# Reshaping an antibody interface against an anti-sigma factor antagonist

The binder covers a mostly helical surface of an anti-sigma factor antagonist from Actinomycetota, where hydrophobic side chains lie among arginines and histidines. The binder is an antibody Fv.

Target sequence: MKRACDANITLVTADKHLRIDLRTEQDRVVLALHGELDLVGAPLLQSEIESAPVEAAPLIVLDLEDLQFIDSSGLRVILSTHERARERGQGFALTRGSHQVQRLLSIAGVSGHLQILGSPDELLAPGQKG

Starting design: VH: QVQLVQSGAEVKKPGSSVKVSCRASGGTSSDSRISWVRQAPGQGLEWMGGIVPPIDFDHYAQKFQGRVTITADASTSTAYMELSSLRSEDTAVYYCARLEYDVDEEDDTVTVDKEYWGQGTLVTVSS VL: AIRMTQSPSSVSASVGDRVTITCRASQSISSYLAWYQQKPGKAPKLLIYSASTLLSGVPSRFSGSGSGTDFTLTISSLQPEDFATYYCQQYYFLELTFGPGTKVDIK

Co-folded model of the target and the binder:
Amino acid sequence: MKRACDANITLVTADKHLRIDLRTEQDRVVLALHGELDLVGAPLLQSEIESAPVEAAPLIVLDLEDLQFIDSSGLRVILSTHERARERGQGFALTRGSHQVQRLLSIAGVSGHLQILGSPDELLAPGQKG
Amino acid sequence: QVQLVQSGAEVKKPGSSVKVSCRASGGTSSDSRISWVRQAPGQGLEWMGGIVPPIDFDHYAQKFQGRVTITADASTSTAYMELSSLRSEDTAVYYCARLEYDVDEEDDTVTVDKEYWGQGTLVTVSS
Amino acid sequence: AIRMTQSPSSVSASVGDRVTITCRASQSISSYLAWYQQKPGKAPKLLIYSASTLLSGVPSRFSGSGSGTDFTLTISSLQPEDFATYYCQQYYFLELTFGPGTKVDIK
């Protein structure tokens, strides 16, 4: 099975701090984050966000369920992805993640504008497509 | 009981910078957010920016972007706000404020547990 | 940035009066709205967050309501210590904005 031919190929980065599993669906791309979204991991996520499958998708979903840690570097990539998606007319959503991650997002004052899904496959509410 | 104690009043010339400190004297909470708010004489409240100390995430009102820097030093329980390129309209009382949150472990509901304000620091900018 | 307005800019009232202050946001802020009280020469004091949730220790005569763009602070029976300026503040996303304030004066 050739990777270039699969619609749902999973990309695995080799960095011990962050692994990103990407899958492409008809209506979205899902980036599942595993490990730590920090100074080291943030550039890896940024690179994936700029990839062709992500740029082509009508909705970008960051799945935070398995994210163990996030700092200001990670948060800035999430925020820049939100702004980039809005400028390009793409949807952007997150899953809830761990209690620790959600706590930090709420305290940072970013939760009110970000679309939070119960799962990466949840259907969008009407009007979510920028 | 937490108290926020700010550095003393300052008189500055246009074009200079000011750095105001805000020290917590009673420990710190990991679930907190620190804001800097100013009030010109006879005017309303103006939010300048804030920081989330556990992740060192600073953010600013667009009006102040590029002129203000907010930092926190956990070892001294002190936050700082530095405002550069001062003008006469920057004459104000500068407040630090800390909100401490309680996050429900079952459903991630966030409530405000405590709020603290510093006593305010008058910065006067005059030639 | 999300612009906040308040009405009225000032109100003269007597002890025992019911006072209502309104706040309007330039776009929906859901329920991410706080109310602050400030007396001359003092730091502000948080009364209400999430549009209607009273901070612990705030007297029950204060209540808040609203969502979306229109919000109300009500003081059901004004007390001598309630003469102050009241500010709404949105905290929907990153940049926080205060309203211009409503001064509640003794009649």

Binder residues carry H: for the heavy chain or L: for the light chain, and target residues have no prefix. Numbering is sequential along each chain. Every structure and outcome here comes from computation, with nothing measured. Each variant is built on and compared with the baseline, the best design so far.

## H:Asp108→Tyr and L:Phe93→Trp

In the starting design, H:Asp108 in CDR-H3 hydrogen-bonds to His99, while L:Phe93 in CDR-L3 rests against Leu79, Val110 and His113. Enlarging them to tyrosine and tryptophan is predicted to be beneficial, and this variant becomes the baseline.

The tyrosine keeps the His99 bond, lies along His99, Gln102 and Arg103, and adds a backbone hydrogen bond with Ser106. The tryptophan retains the old contacts, reaches His82 and hydrogen-bonds to Glu83. Both combine a broad ring with a polar group, so either could explain the gain.

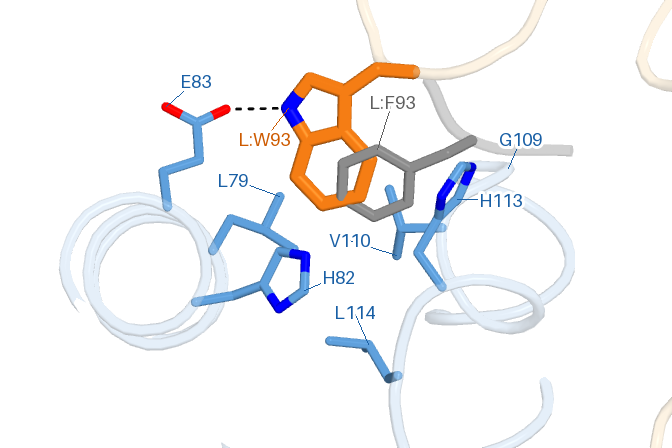
L:Phe93→Trp, with the old side chain gray, the new one orange, and target residues including Leu79, His82, Glu83 and His113 blue. Here and below, any dashes link polar atoms that lie close in one sampled model; the description keeps to bonds found in a majority of the models.

## H:Arg33→Lys and H:Phe57→Ile

H:Arg33 in CDR-H1 contacts Ile107, and H:Phe57 in CDR-H2 sits against Ser72, Leu75, Arg76 and Leu79. With lysine and isoleucine in their places, the design ranks lower.

Lysine only grazes Ile107, Ala108 and Gly109, and isoleucine misses Leu79. The smaller side chains probably cover this surface less well.

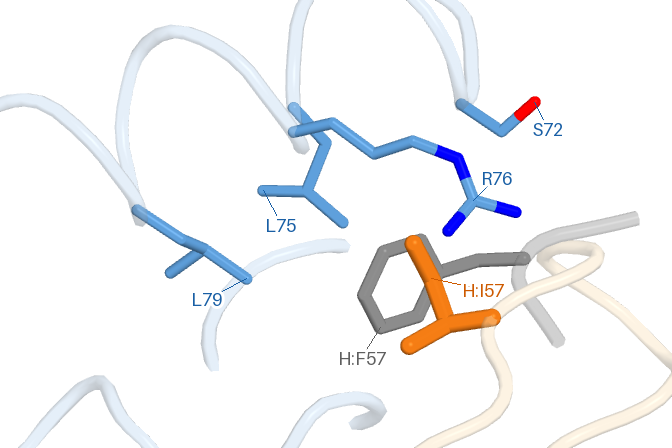
H:Phe57→Ile beside Ser72, Leu75, Arg76 and Leu79.

## H:Phe57→Tyr and L:Leu94→Ala

H:Phe57 and L:Leu94 both touch Leu79. Adding a hydroxyl to the first and trimming the second to alanine gives a predicted loss.

Neither replacement contacts Leu79, and L:Trp93 loses its Glu83 hydrogen bond. Poorer burial of the hydrophobic Leu79 is a plausible cause.

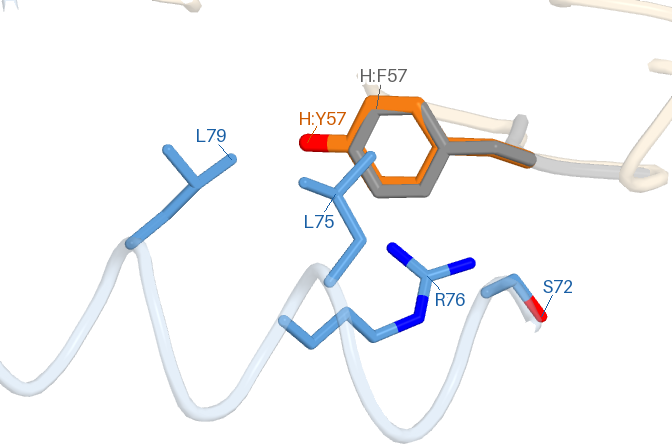
H:Phe57→Tyr with Ser72, Leu75, Arg76 and Leu79.

## L:Leu55→Gln and L:Leu96→Ser

These leucines, in CDR-L2 and CDR-L3, have no stable contact with the target, and both become polar. By the model, the variant is more likely to bind, so both changes carry forward.

The new residues also make no lasting contact, and a salt bridge between H:Glu105 and Arg103 disappears. The contacts do not explain this gain.

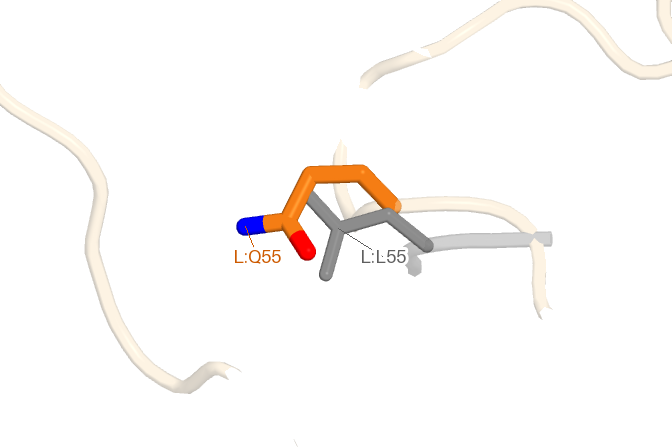
L:Leu55→Gln, with no target residue near enough to draw.

## H:Tyr101→Ile and H:Asp102→Lys

In CDR-H3, H:Tyr101 only brushes Ile107, and H:Asp102 has no steady target partner. Substituting isoleucine and lysine is predicted to be neutral, and the baseline stays.

Isoleucine brushes Ile107 in turn, and lysine finds no partner. Such marginal involvement may be why losing a ring and reversing a charge are tolerated.

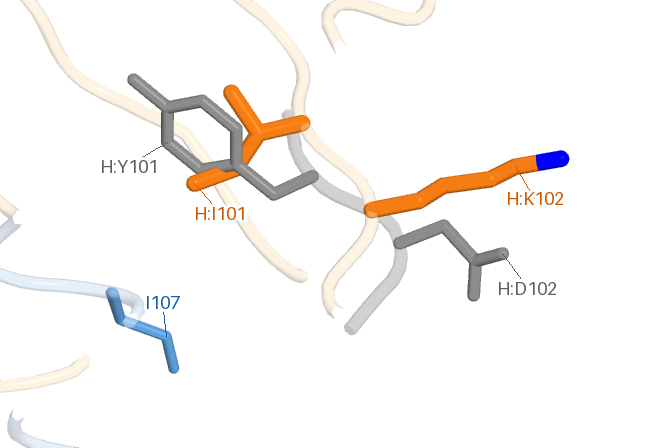
H:Tyr101→Ile and H:Asp102→Lys, shown with Ile107.

## H:Ile55→Val and L:Tyr92→Trp

H:Ile55 touches Leu104 and makes a backbone hydrogen bond with Ser72. L:Tyr92 lies against His113 and forms a backbone hydrogen bond with it. The variant with valine and tryptophan ranks about level and is not kept.

Valine holds Leu104 but loses the Ser72 bond, while tryptophan preserves both His113 interactions. These conservative changes apparently retain enough of the original chemistry.

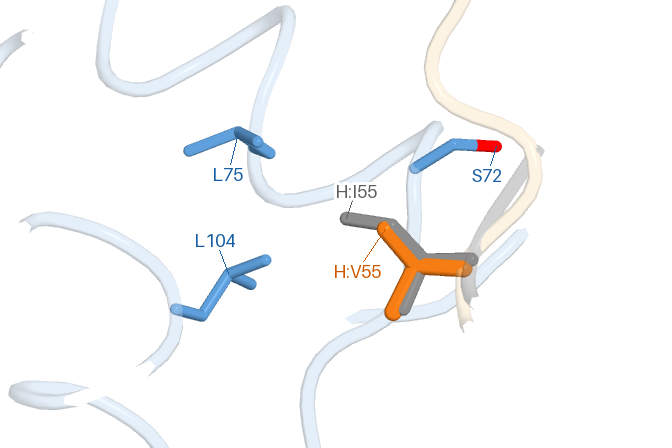
H:Ile55→Val near Ser72, Leu75 and Leu104.

## H:Arg33→Tyr and H:Asp58→Trp

In this baseline, H:Arg33 contacts Ile107 and Ala108 and hydrogen-bonds to the latter's backbone. H:Asp58 meets Arg76 through a salt bridge and a backbone hydrogen bond. Making both aromatic brings a large predicted loss.

Tyrosine has no stable contact, and tryptophan keeps only the backbone bond. The missing arginine interactions, the missing charge pair, or both are probably responsible.

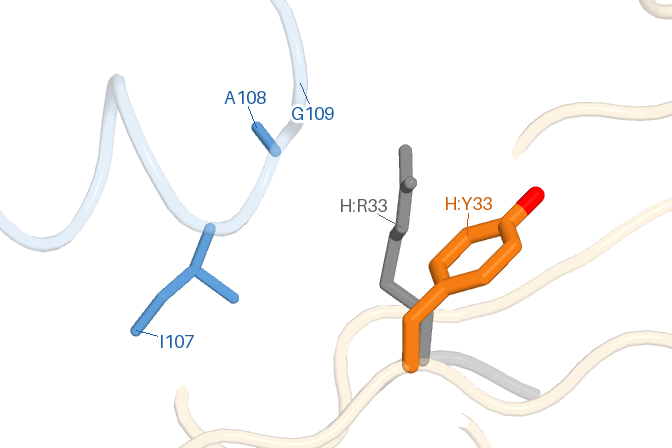
H:Arg33→Tyr with Ile107, Ala108 and Gly109.

## L:Tyr92→Asn and L:Leu94→Glu

Asparagine replaces the ring against His113, and glutamate replaces the leucine against Leu79. This variant ranks far lower.

L:Asn92 touches His113 without the backbone bond, L:Glu94 loses contact, and L:Trp93, between them, lets go of His82 and Glu83. A carboxylate is a poor partner for leucine, and the pair may unsettle this stretch of CDR-L3.

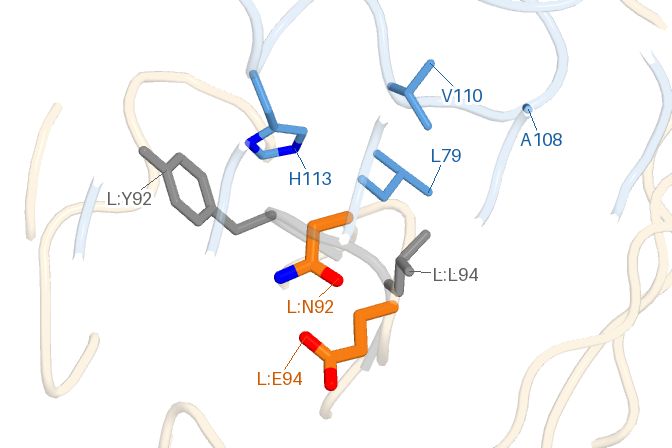
L:Tyr92→Asn and L:Leu94→Glu with Leu79, Ala108, Val110 and His113.

## H:Tyr101→Ile and H:Val110→Glu

H:Tyr101 grazes Ile107, while H:Val110, also in CDR-H3, rests on Ser106. Changing them to isoleucine and glutamate yields a predicted gain and a new baseline.

Isoleucine has no steady contact, and glutamate only skims Ser106, Gly109 and Ser111. However, H:Arg33 now hydrogen-bonds to the Ser106 backbone, and H:Val103 touches Ser106. Both contacts also appear in the earlier, neutral variant containing H:Ile101, so they do not readily explain the gain. That comparison points tentatively to the glutamate.

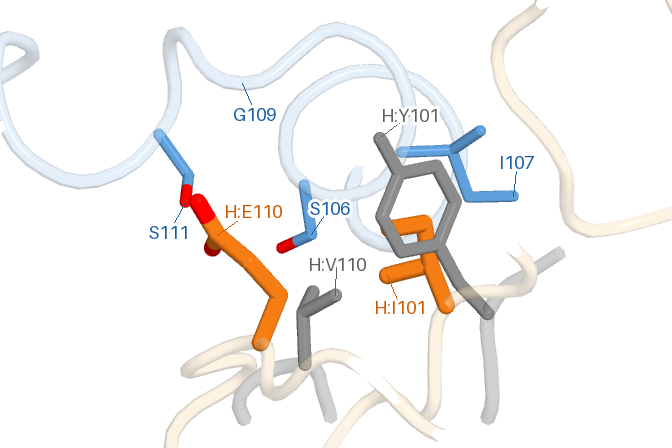
H:Val110→Glu and H:Tyr101→Ile with Ser106, Ile107, Gly109 and Ser111.

## H:Asp31→Asn and L:Tyr92→Ile

H:Asp31 in CDR-H1 forms a salt bridge with Arg103 and touches Ile107, while L:Tyr92 engages His113. With asparagine and isoleucine there, the design is much less likely to bind, by the model.

The uncharged asparagine hardly reaches either partner, and isoleucine meets His113 without the backbone bond. H:Tyr108 and L:Trp93 also lose hydrogen bonds, to Ser106 and Glu83 respectively. The cost probably reflects polar interactions lost across both chains.

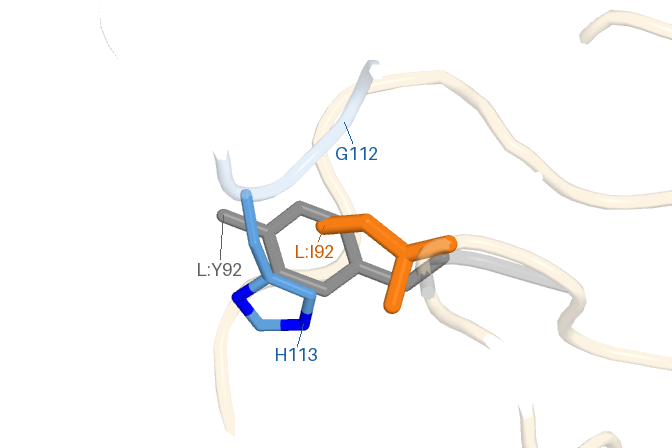
L:Tyr92→Ile near Gly112 and His113, with the old binder laid onto the new pose.

## H:Asp58→Glu and H:Val103→Pro

H:Asp58 pairs with Arg76, and H:Val103 lies against Arg103 and Ser106. Lengthening the acid and introducing proline is predicted to be deleterious.

Glutamate keeps both Arg76 interactions, but proline loses Arg103, and H:Tyr108 loses its His99 hydrogen bond and Gln102 contact. Proline's constrained backbone may distort CDR-H3, although its effect is not isolated.

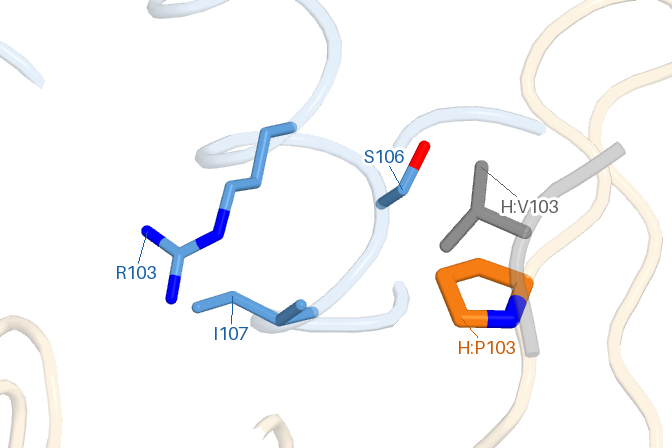
H:Val103→Pro beside Arg103, Ser106 and Ile107.

## H:Phe57→Leu and H:Val103→Glu

Leucine replaces the ring spanning Ser72, Leu75, Arg76 and Leu79, and glutamate replaces the valine on Arg103 and Ser106. The predicted loss is large.

Leucine retains only Arg76, while glutamate trades valine's packing for a salt bridge with Arg103. The new charge pair apparently cannot make up for the lost nonpolar contact.

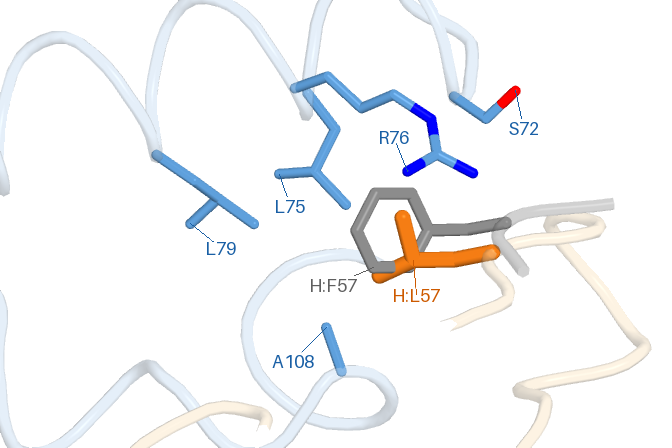
H:Phe57→Leu with Ser72, Leu75, Arg76, Leu79 and Ala108.

## H:Ile55→Met and L:Trp93→Glu

H:Ile55 now touches Leu75 and Leu104, and L:Trp93 covers Leu79, His82, Glu83, Val110 and His113. The variant with methionine and glutamate ranks lower.

Methionine extends to Ile70 and Asp71, but glutamate merely grazes His113. Removing the indole and placing an acid near Glu83 probably outweighs anything methionine adds.

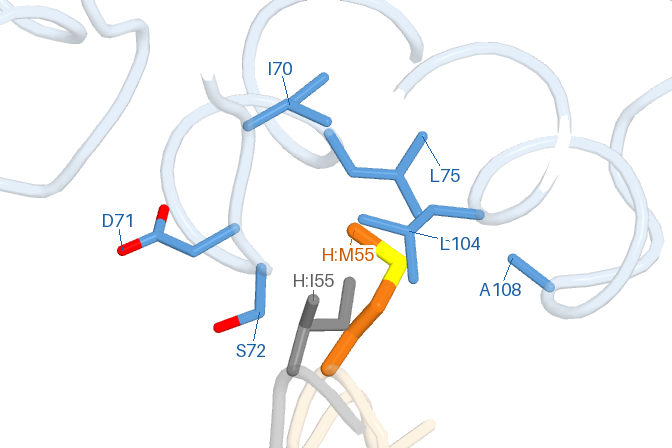
H:Ile55→Met with target residues including Ile70, Asp71, Leu75 and Leu104.

## L:Tyr32→Glu and L:Tyr92→Gln

Both tyrosines, from CDR-L1 and CDR-L3, lie against His113. Exchanging them for glutamate and glutamine makes binding less likely, by the model.

Both replacements still touch His113, and the backbone bond survives, so the contacts offer no clear explanation. Aromatic rings may fit the histidine better than flexible polar chains do.

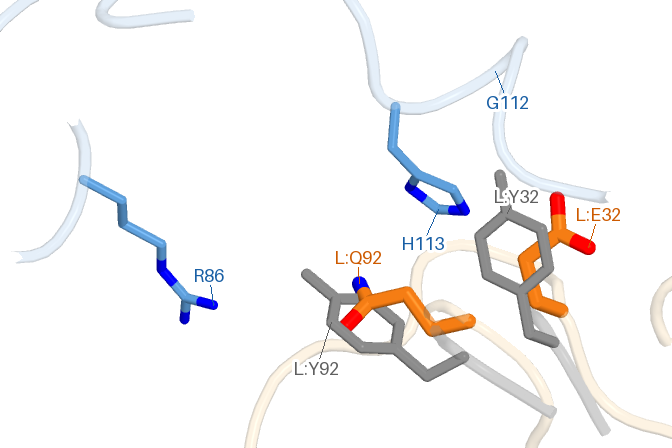
L:Tyr92→Gln and L:Tyr32→Glu with Arg86, Gly112 and His113.

## H:Phe57→Tyr and L:Leu94→Trp

These neighbours of Leu79 both grow, becoming tyrosine and tryptophan. The combination is predicted to be strongly deleterious.

Tyrosine keeps phenylalanine's partners, but L:Trp94 makes no stable contact, and L:Trp93 loses its packing against Glu83. Since the same tyrosine fares less badly alongside L:Ala94, the bulky tryptophan may be hard to accommodate, though the baselines differ.

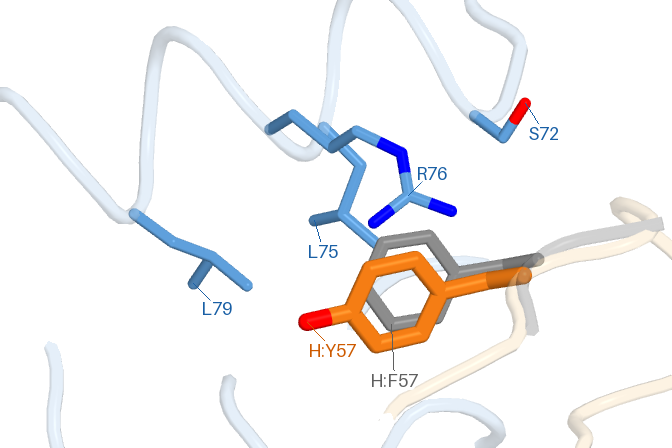
H:Phe57→Tyr among Ser72, Leu75, Arg76 and Leu79.

## The resulting design and the target's preferences

The best design carries H:Tyr101→Ile, H:Asp108→Tyr, H:Val110→Glu, L:Leu55→Gln, L:Phe93→Trp and L:Leu96→Ser. It ranks far higher than the start, and its interface is predicted with confidence.

Final design: VH: QVQLVQSGAEVKKPGSSVKVSCRASGGTSSDSRISWVRQAPGQGLEWMGGIVPPIDFDHYAQKFQGRVTITADASTSTAYMELSSLRSEDTAVYYCARLEIDVDEEDYTETVDKEYWGQGTLVTVSS VL: AIRMTQSPSSVSASVGDRVTITCRASQSISSYLAWYQQKPGKAPKLLIYSASTLQSGVPSRFSGSGSGTDFTLTISSLQPEDFATYYCQQYYWLESTFGPGTKVDIK

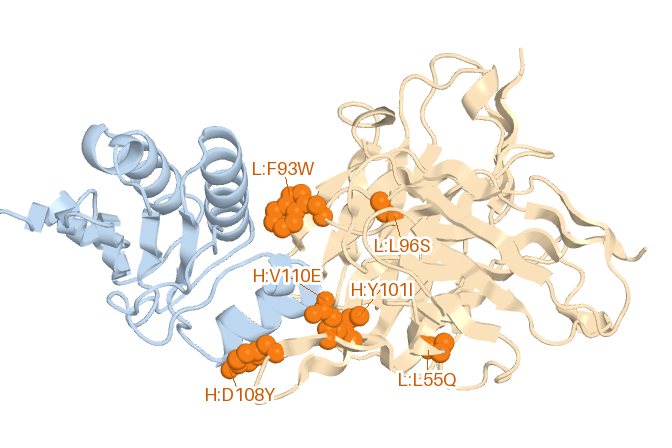
The whole final complex, with the target pale blue, the binder pale orange and side chains that differ from the start as orange spheres.

Because the changes come in pairs, preferences at single positions remain inferences. Around Leu75 and Leu79, the predictions favor well-fitted hydrophobic side chains: phenylalanine at H:57, leucine at L:94 and an aliphatic residue at H:55. They favor rings that also hydrogen-bond at L:93, where tryptophan reaches Glu83, and at H:108, where tyrosine reaches His99. Beside His113 they favor aromatics at L:32 and L:92, with tyrosine or tryptophan serving at the latter.

The predictions also favor acids facing the target's arginines, with H:Asp31 opposite Arg103 and H:Asp58 opposite Arg76. H:Arg33 supplies hydrogen bonds to the backbone of Ser106 and Ile107, and H:Val103 adds packing nearby. By the model, the changes to avoid are those that remove these charges, replace the rings at H:57, L:92 or L:93 with nonaromatic side chains, resize or charge L:94, or put proline or glutamate at H:103.